The target was a bifunctional 3-phenylpropionate/cinnamic acid dioxygenase ferredoxin subunit from Chthonomonadetes, or possibly one domain of it.

Target sequence: MRKRYHEVARVGDVPPGTGIPIALPGDPECVLYCTEAGEHFASTALCPHQNERLDRGRLEGCEVVCRRHHLRFDLRTGDCTNAGGYWLRTLDVKVEGGSILVGVWEDD

Starting nanobody, numbered sequentially along the chain: QVQLQESGGGLVQAGGSLRLSCAASGRTFSYYSMGWFRQAPGKEREFVATVNPNGGSTVYADFVKGRFTLSRDNAKNMVYLQMNSLKPEDTAVYYCGATDRQRGIYNPENYDYWGQGTQVTVSS

Folding the sequences together gives this model.
Amino acid sequence: MRKRYHEVARVGDVPPGTGIPIALPGDPECVLYCTEAGEHFASTALCPHQNERLDRGRLEGCEVVCRRHHLRFDLRTGDCTNAGGYWLRTLDVKVEGGSILVGVWEDD
Amino acid sequence: QVQLQESGGGLVQAGGSLRLSCAASGRTFSYYSMGWFRQAPGKEREFVATVNPNGGSTVYADFVKGRFTLSRDNAKNMVYLQMNSLKPEDTAVYYCGATDRQRGIYNPENYDYWGQGTQVTVSS
């Protein structure tokens, strides 16, 4: 596998404190987040507990809170901070020239 | 797609230390959560520690109580388990495992790739 970056949004497209769904080539549906502080993060879209959509959850600092059972995931690490045995797959995000890019792992 | 090989096991006195290594081959090491499990004779394989691929925090079974430290080096495709203050109850074959699952990561049935194991024997 190798990582390739895809533009998914422009700076300003994600209101602070929210996440929006994004689609990536060959990958499951993902969420692009913007924190109240203006930091961008990305993850796969479904909470691993019961597949609730994380774009419908709440953003508290750098944590997304699933709205169904309130599992909390640190978007910097993917750790579930309030229950054991779960983790959230995150994707690398970078901002270049007004573009928000997300890294996707692809087979060589 | 991932091949795993443990090393670093051996015989040690109670209170001693060992460092286990897990060498991974394959270009996708950084994609998987990596875990250590152990199995004593006649018992089921049990969870010891795991680290997710995002470079996040490690998770430990309660029985290690700060005695073990798990780390990963994605540049070298290595996982390490530093085991301190070893007890006779830690005697087991230790296995390195890899999974891409996002739940049930304490359950060995959810790990798809395993090493052959390395024996740790702690004498009293």
């Amino acid at each position: 596998m190798r990582k390739r970056y895809h533009e998914v949004a422009r700076v300003g497209d994600v209101p602070p404190g929210t996440g929006i769904p994004i689609a990536l080539p060959g990958d499951p549906e993902c969420v692009l987040y913007c924190t109240e502080a203006g930091e961008h993060f990305a993850s796969t879209a479904l909470c691993p507990h019961q597949n609730e959509r994380l774009d419908r959850g709440r953003l508290e600092g750098c944590e997304v809170v699933c709205r169904r059972h309130h599992l909390r995931f640190d978007l910097r690490t993917g750790d579930c901070t309030n229950a054991g045995g779960y983790w959230l797959r995150t994707l690398d995000v970078k901002v270049e020239g007004g573009s928000i890019l997300v890294g996707v792992w692809e087979d060589d | 797609q991932v091949q795993l090989q443990e090393s670093g096991g051996g015989l040690v006195q109670a209170g001693g230390s060992l460092r286990l290594s897990c060498a991974a081959s394959g270009r996708t090491f950084s994609y998987y959560s990596m875990g250590w499990f152990r199995q004593a004779p006649g018992k089921e394989r049990e969870f010891v520690a795991t680290v997710n691929p995002n470079g996040g925090s490690t998770v430990y079974a309660d029985f290690v109580k700060g005695r073990f430290t798990l780390s990963r080096d994605n540049a070298k495709n290595m996982v390490y388990l530093q085991m301190n203050s070893l007890k006779p109850e830690d005697t087991a074959v230790y296995y390195c495992g890899a999974t891409d699952r996002q739940r049930g990561i304490y359950n060995p049935e959810n790990y798809d790739y395993w090493g052959q194991g390395t024996q740790v024997t702690v004498s009293s």

Every structure and every effect on binding described here came from computation, not from experiment.

## Trial 1: D100A/Y106I

We began in the binder's CDR3 with D100A/Y106I. Asp100 had a backbone hydrogen bond to target Arg89, while Tyr106 lay against target Gly84 and Gly85 and hydrogen-bonded to the latter's backbone.

The pair ranked far worse than the starting design, which remained the running best. Neither new residue kept a steady contact. Isoleucine lacks tyrosine's flat ring and hydroxyl, which may have mattered, though the alanine could share the blame.

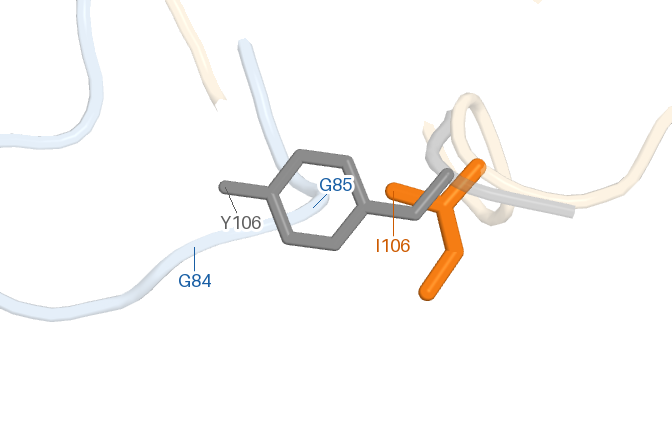
Y106I near target Gly84 and Gly85, with the old side chain gray, the new one orange and target residues blue. Dashes in these pictures mark polar contacts in a single prediction; a bond that most other predictions lack is treated as absent in the text.

## Trial 2: P53N/N54G

Next came P53N/N54G in CDR2. Binder Pro53 rested on target Trp87, and Asn54 hydrogen-bonded to target Thr90 and the backbones of Thr77 and Leu88.

This was predicted to be strongly deleterious, and the model could no longer place the nanobody with confidence. Trading a rigid proline and a bonded asparagine for more flexible residues may have loosened the loop.

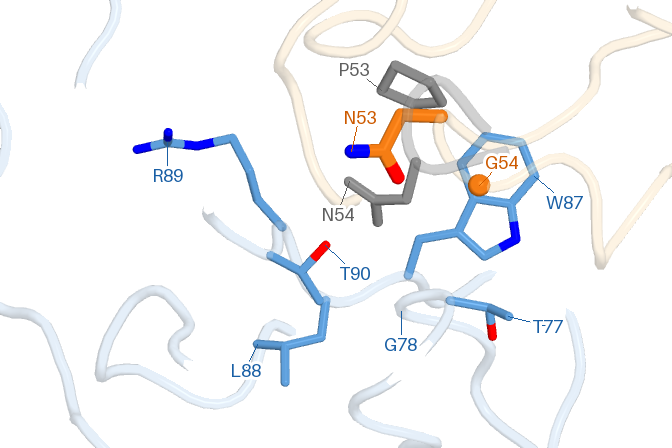
P53N/N54G with target Thr77, Trp87, Leu88, Arg89 and Thr90.

## Trial 3: S30R/S57H

In S30R/S57H, the binder's CDR1 Ser30 had only grazed target Trp105, while CDR2 Ser57 bonded to target Asp79 through both backbone and side chain.

The variant ranked worse. Arg30 reached target Met1 and Trp105, and His57 lay against Thr77 and Asp79, still bonding to the aspartate. However, binder Tyr31 lost target Arg89 and binder Tyr106 lost its hydrogen bond, so the larger side chains may have nudged other loops away.

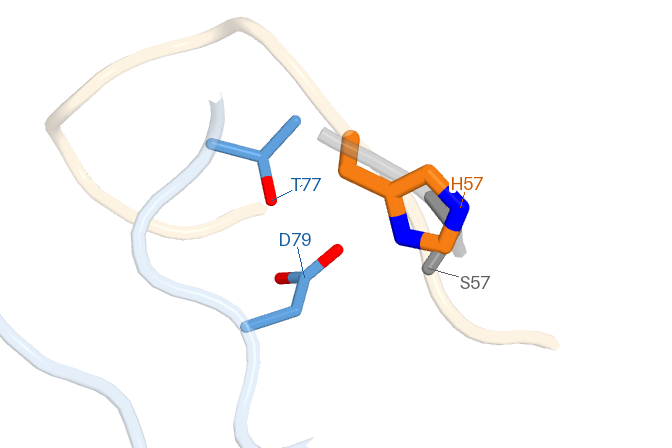
S57H beside target Thr77 and Asp79.

## Trial 4: Y31R/Q102G

Y31R/Q102G spanned two binder loops. CDR1 Tyr31 touched target Met1 and Arg89, with a backbone bond to the latter. CDR3 Gln102 lay against target Pro48 and Trp87 and bonded to the tryptophan's backbone.

The result ranked better and became the running best, carrying both changes forward. Arg31 formed a salt bridge with target Asp27 and a hydrogen bond to the backbone of target Gly26, despite the like charge of Arg89 nearby. Gly102 kept the backbone-to-backbone bond with Trp87. The pose shifted, bringing binder Phe29 and Ser30 onto target Met1. The new charge pair was a plausible benefit, but neither change was tested alone.

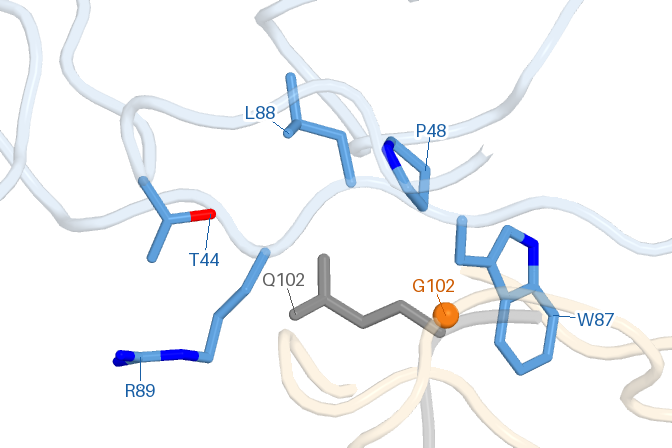
Q102G with target Thr44, Pro48, Trp87, Leu88 and Arg89.

## Trial 5: T50M/S57H

Back in CDR2, T50M/S57H replaced binder Thr50, which touched target Trp87, and Ser57, which hydrogen-bonded to target Asp79.

This design was expected to be a much weaker binder than the running best. Met50 made no lasting contact, and His57 met Thr77 and Asp79 without the hydrogen bond. Binder Ser33 also left Trp87, suggesting that the added bulk disturbed the fit around that ring.

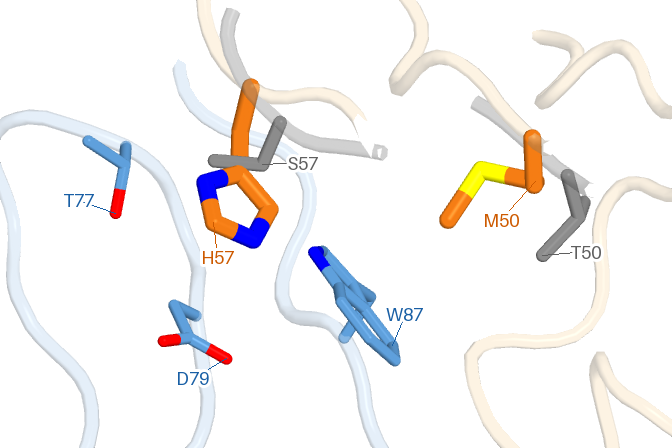
T50M/S57H with target Thr77, Asp79 and Trp87.

## Trial 6: R27Y/T58R/I105V

R27Y/T58R/I105V altered all three binder loops. Arg27 had brushed target Asp107 and Thr58 had brushed target Trp87, while Ile105 sat against target Gly85 and Trp87.

Together they were predicted to be deleterious. Tyr27 settled on Asp107, Arg58 found no steady partner, and Val105 kept isoleucine's contacts while adding a backbone bond to Gly85. These local contacts did not explain the decline, although binder Phe29 and Ser30 did leave target Met1.

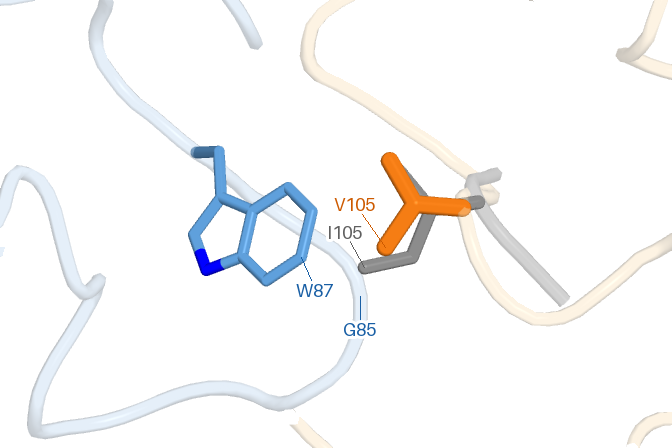
I105V beside target Gly85 and Trp87.

## Trial 7: R31L/R103F

R31L/R103F exchanged two binder arginines for hydrophobic residues. Arg31 engaged target Gly26 and Asp27, and CDR3 Arg103 leaned on target Tyr86.

The pair ranked worse. Phe103 still touched Tyr86, but Leu31 only rested against target Arg89. Losing the salt bridge and hydrogen bond probably cost more than was gained by removing a like charge near Arg89.

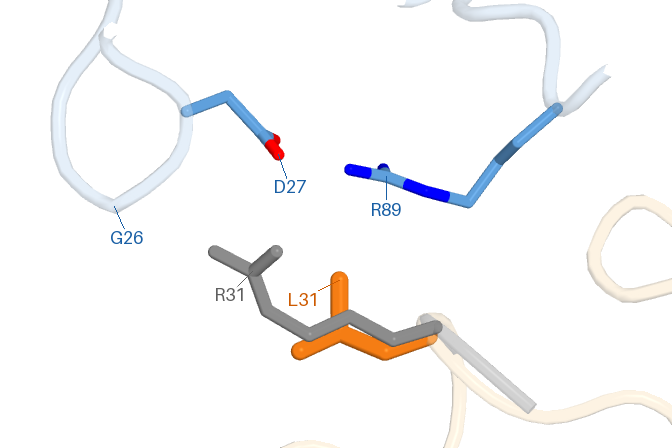
R31L with target Gly26, Asp27 and Arg89.

## Trial 8: S57L/Y106R

S57L/Y106R changed two hydroxyl-bearing binder residues: Ser57, bonded to target Asp79, and Tyr106, which covered target Gly85 and bonded to its backbone.

The prediction was strongly deleterious. Leu57 touched target Thr77, Asp79 and Trp87 but could offer the carboxylate no side-chain hydrogen bond, and Arg106 had no stable contact. A small polar residue seemed to suit Asp79 better than a bulky one.

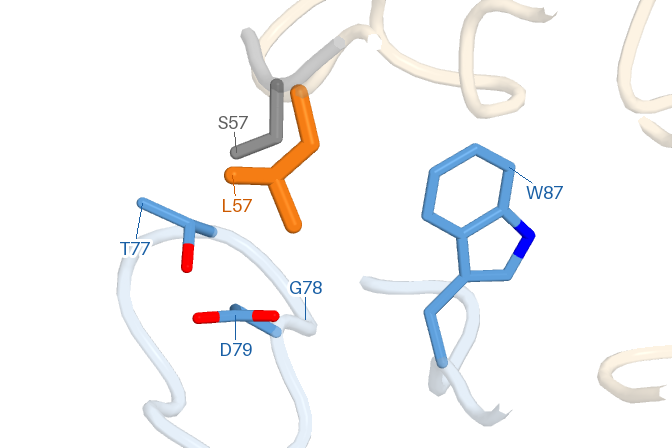
S57L with target Thr77, Gly78, Asp79 and Trp87.

## Trial 9: S33R/G102S

Both binder positions in S33R/G102S bordered target Trp87. CDR1 Ser33 touched it, and CDR3 Gly102 was bonded to it backbone to backbone.

This variant ranked far worse and yielded no reliable binding pose. A long, charged arginine may not have fitted beside the tryptophan, or the shifted pose may have depended on glycine's small size.

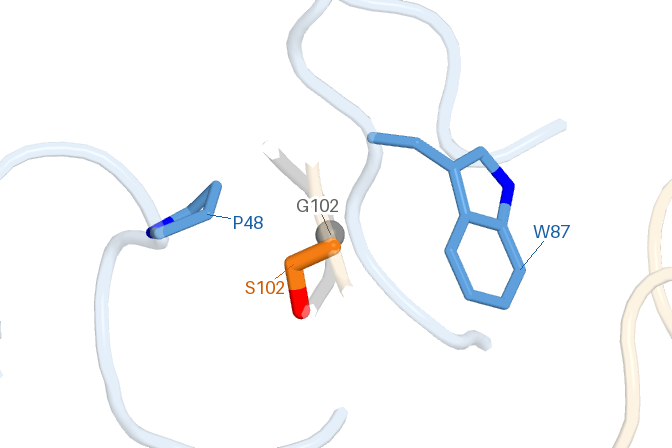
G102S near target Pro48 and Trp87.

## Trial 10: G26D/R27S

At the start of CDR1, G26D/R27S replaced binder Gly26 and Arg27, each in only faint contact with target Asp107.

A weaker binder was expected. Asp26 grazed target Met1, while Ser27 touched Met1 and hydrogen-bonded to Asp107. Binder Phe29 and Ser30 lost Met1, and Asn52 lost its bond to target Thr77. Making the loop more negative near an aspartate may also have been unfavorable.

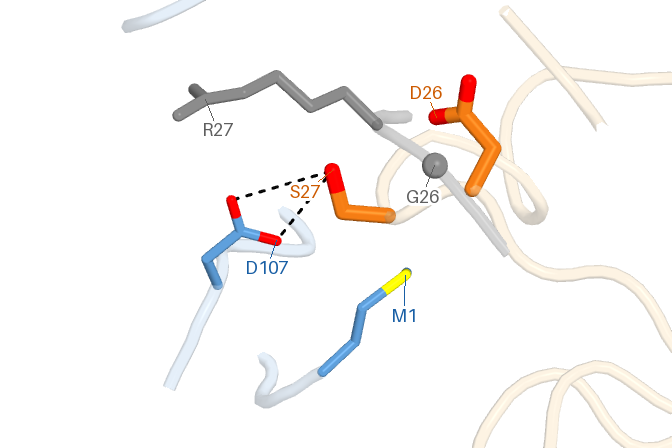
G26D/R27S with target Met1 and Asp107.

## Trial 11: P53G/Y106K

P53G/Y106K revisited binder Pro53, now resting on target Arg89, and Tyr106, still lying on and bonded to target Gly85.

The design ranked worse. Neither replacement held onto the target. Like isoleucine and arginine before it, lysine failed to reproduce the tyrosine's contacts, perhaps because a flat ring suits the exposed backbone of a glycine.

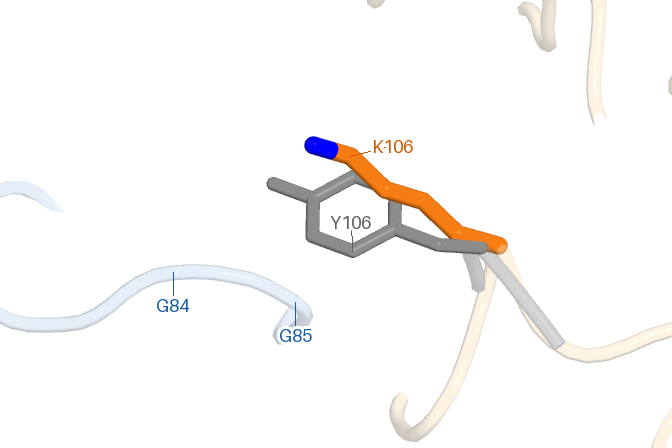
Y106K near target Gly84 and Gly85.

## Trial 12: R31E/T50V

R31E/T50V reversed the charge of binder Arg31, the partner of target Gly26 and Asp27, and removed the hydroxyl of binder Thr50, next to target Trp87.

These changes were predicted to be strongly deleterious. Glu31 made only slight contact with target Arg89 and was presumably repelled by Asp27. Val50, though shaped like threonine, lost Trp87, as did binder Ser33.

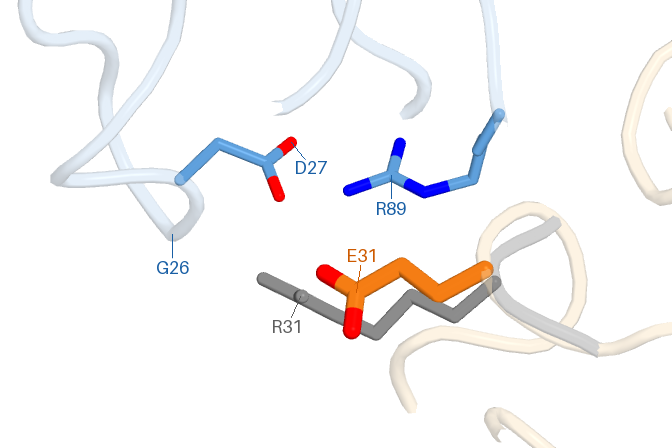
R31E with target Gly26, Asp27 and Arg89.

## Trial 13: S30D/P53S/P108A

In S30D/P53S/P108A, binder Ser30 had touched target Met1 and Trp105, and Pro53 had touched target Arg89. CDR3 Pro108 had no regular partner.

The combination was predicted to be beneficial, and all three changes entered the running best. Asp30 kept serine's contacts, Ser53 only skimmed Arg89, and Ala108 stayed clear of the target. Binder Ser57 gained contact with target Trp87, while Asn54 lost its bonds to target Thr77 and Leu88. The contacts offered no clear explanation, though a negative charge in the region of Arg89 might have helped.

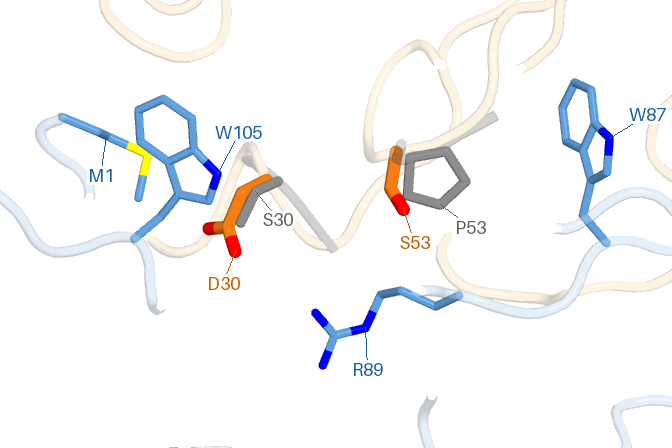
S30D/P53S with target Met1, Trp87, Arg89 and Trp105.

## Trial 14: R27K/D30T/R103K

R27K/D30T/R103K concerned binder Arg27, at the edge of target Asp107; Asp30, against target Met1 and Trp105; and Arg103, against target Tyr86.

The set was predicted to be neutral and was not kept. Lys27 lost its contact, Thr30 retained only Trp105, and Lys103 still met Tyr86. Unless opposing effects cancelled, these positions had some latitude, and the charge on Asp30 was not essential.

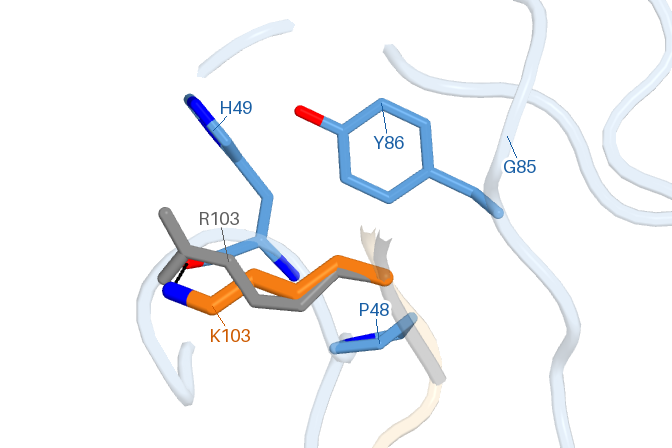
R103K with target Pro48, His49, Gly85 and Tyr86.

## Trial 15: S33V/S53W

S33V/S53W made two binder serines hydrophobic. Ser33 lay against target Trp87, and Ser53 just reached target Arg89.

This was expected to be a stronger binder, and it became the running best with both changes. Val33 stayed on Trp87, while Trp53 spread across target Trp87, Leu88 and Arg89. Binder Tyr106 also gained a hydrogen bond to the backbone of target Gly85. A compact nonpolar group and a broad ring probably covered this patch more fully, although their shares could not be separated.

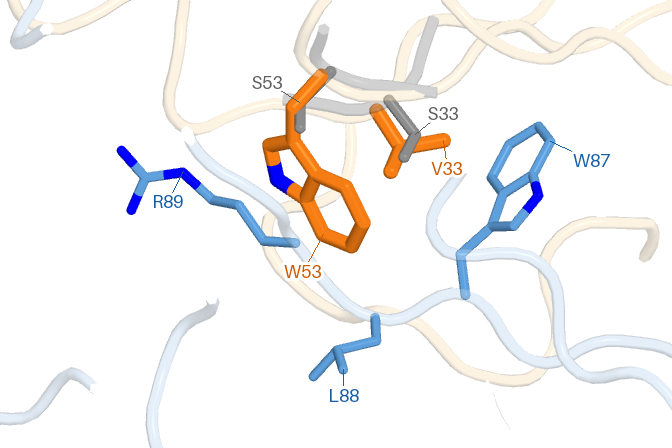
S33V/S53W with target Trp87, Leu88 and Arg89.

## Trial 16: R103M/Y106H

R103M/Y106H returned to CDR3, where binder Arg103 touched target Tyr86, and Tyr106 covered target Gly84 and Gly85 with a hydrogen bond to the latter.

It ranked about the same, leaving the running best in place. Met103 kept Tyr86, suggesting that this contact needed no charge. His106 only brushed the glycines, so tyrosine's hydrogen bond appeared dispensable here, perhaps because a ring remained.

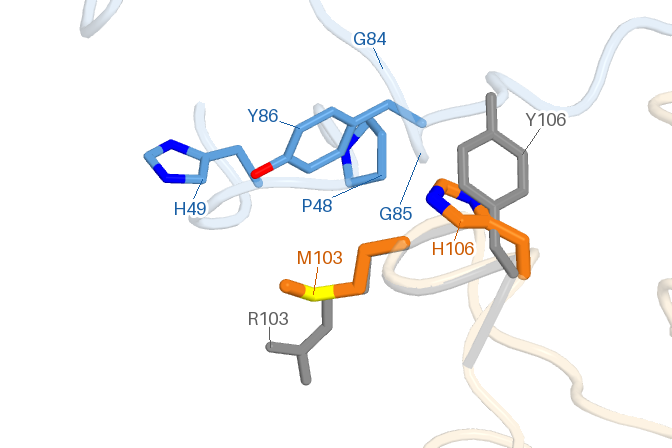
R103M/Y106H with target Pro48, His49, Gly84, Gly85 and Tyr86.

## Trial 17: W53F/G102L

W53F/G102L shrank binder Trp53, which spanned target Trp87, Leu88 and Arg89, and enlarged binder Gly102, backbone-bonded to Trp87.

The variant ranked far worse. Phe53 reached only Arg89. Leu102 kept the backbone bond and touched target Pro48, but binder Val33 and Thr50 both lost Trp87. The smaller ring covered less, and the leucine may have pried the loops away.

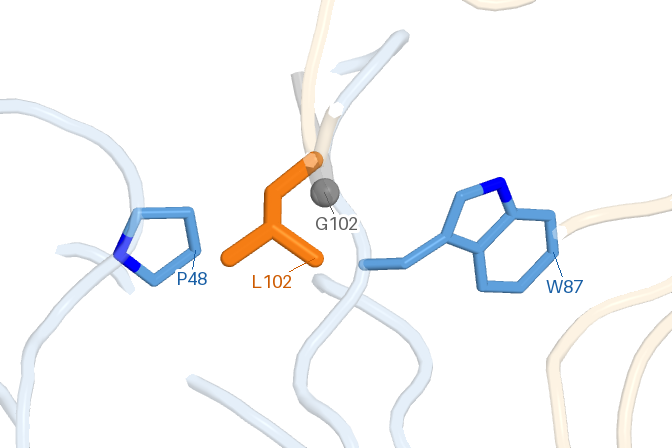
G102L beside target Pro48 and Trp87.

## The overall best design

The best design came from trial 15 and differed from the start by S30D/Y31R/S33V/P53W/Q102G/P108A. It ranked far better than the starting nanobody, with a confidently predicted interface.

Final sequence: QVQLQESGGGLVQAGGSLRLSCAASGRTFDRYVMGWFRQAPGKEREFVATVNWNGGSTVYADFVKGRFTLSRDNAKNMVYLQMNSLKPEDTAVYYCGATDRGRGIYNAENYDYWGQGTQVTVSS

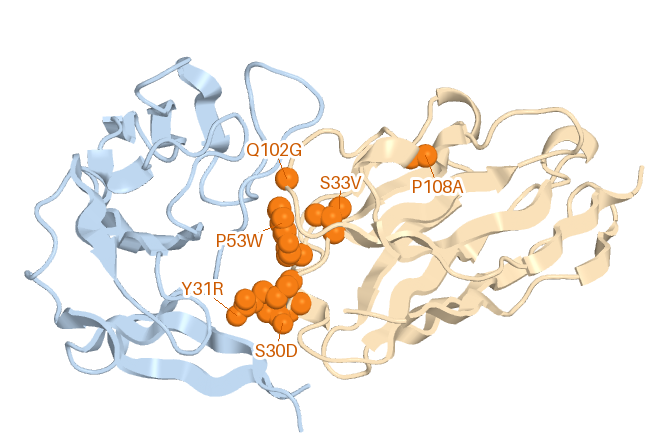
The final complex, with the target pale blue, the binder pale orange and side chains that differ from the start as orange spheres.

## What the predictions favored

The predictions favored a binder that surrounded target Trp87, as Val33, Thr50, Asn52, Trp53, Ser57, Val59 and Ile105 did. The preferred side chains were compact at 33, threonine at 50 and a broad tryptophan at 53. In CDR3, binder Gly102, Gly104 and Ile105 bonded backbone to backbone with target Trp87 and Gly85. Position 106 did best with a ring, while 103 accepted arginine, lysine or methionine against target Tyr86.

Around this core, the models favored binder Arg31 for target Asp27 and the small, polar Ser57 for target Asp79. In the final model, binder Asp30 also paired with target Arg89, and binder Arg27 with target Asp107.

Designs fared worse with leucine or glutamate at binder position 31, arginine at 33, methionine or valine at 50, bulk at 57, serine or leucine at 102, or a ringless residue at 106. Because changes always came in groups, these choices are best avoided provisionally, and all remain predictions.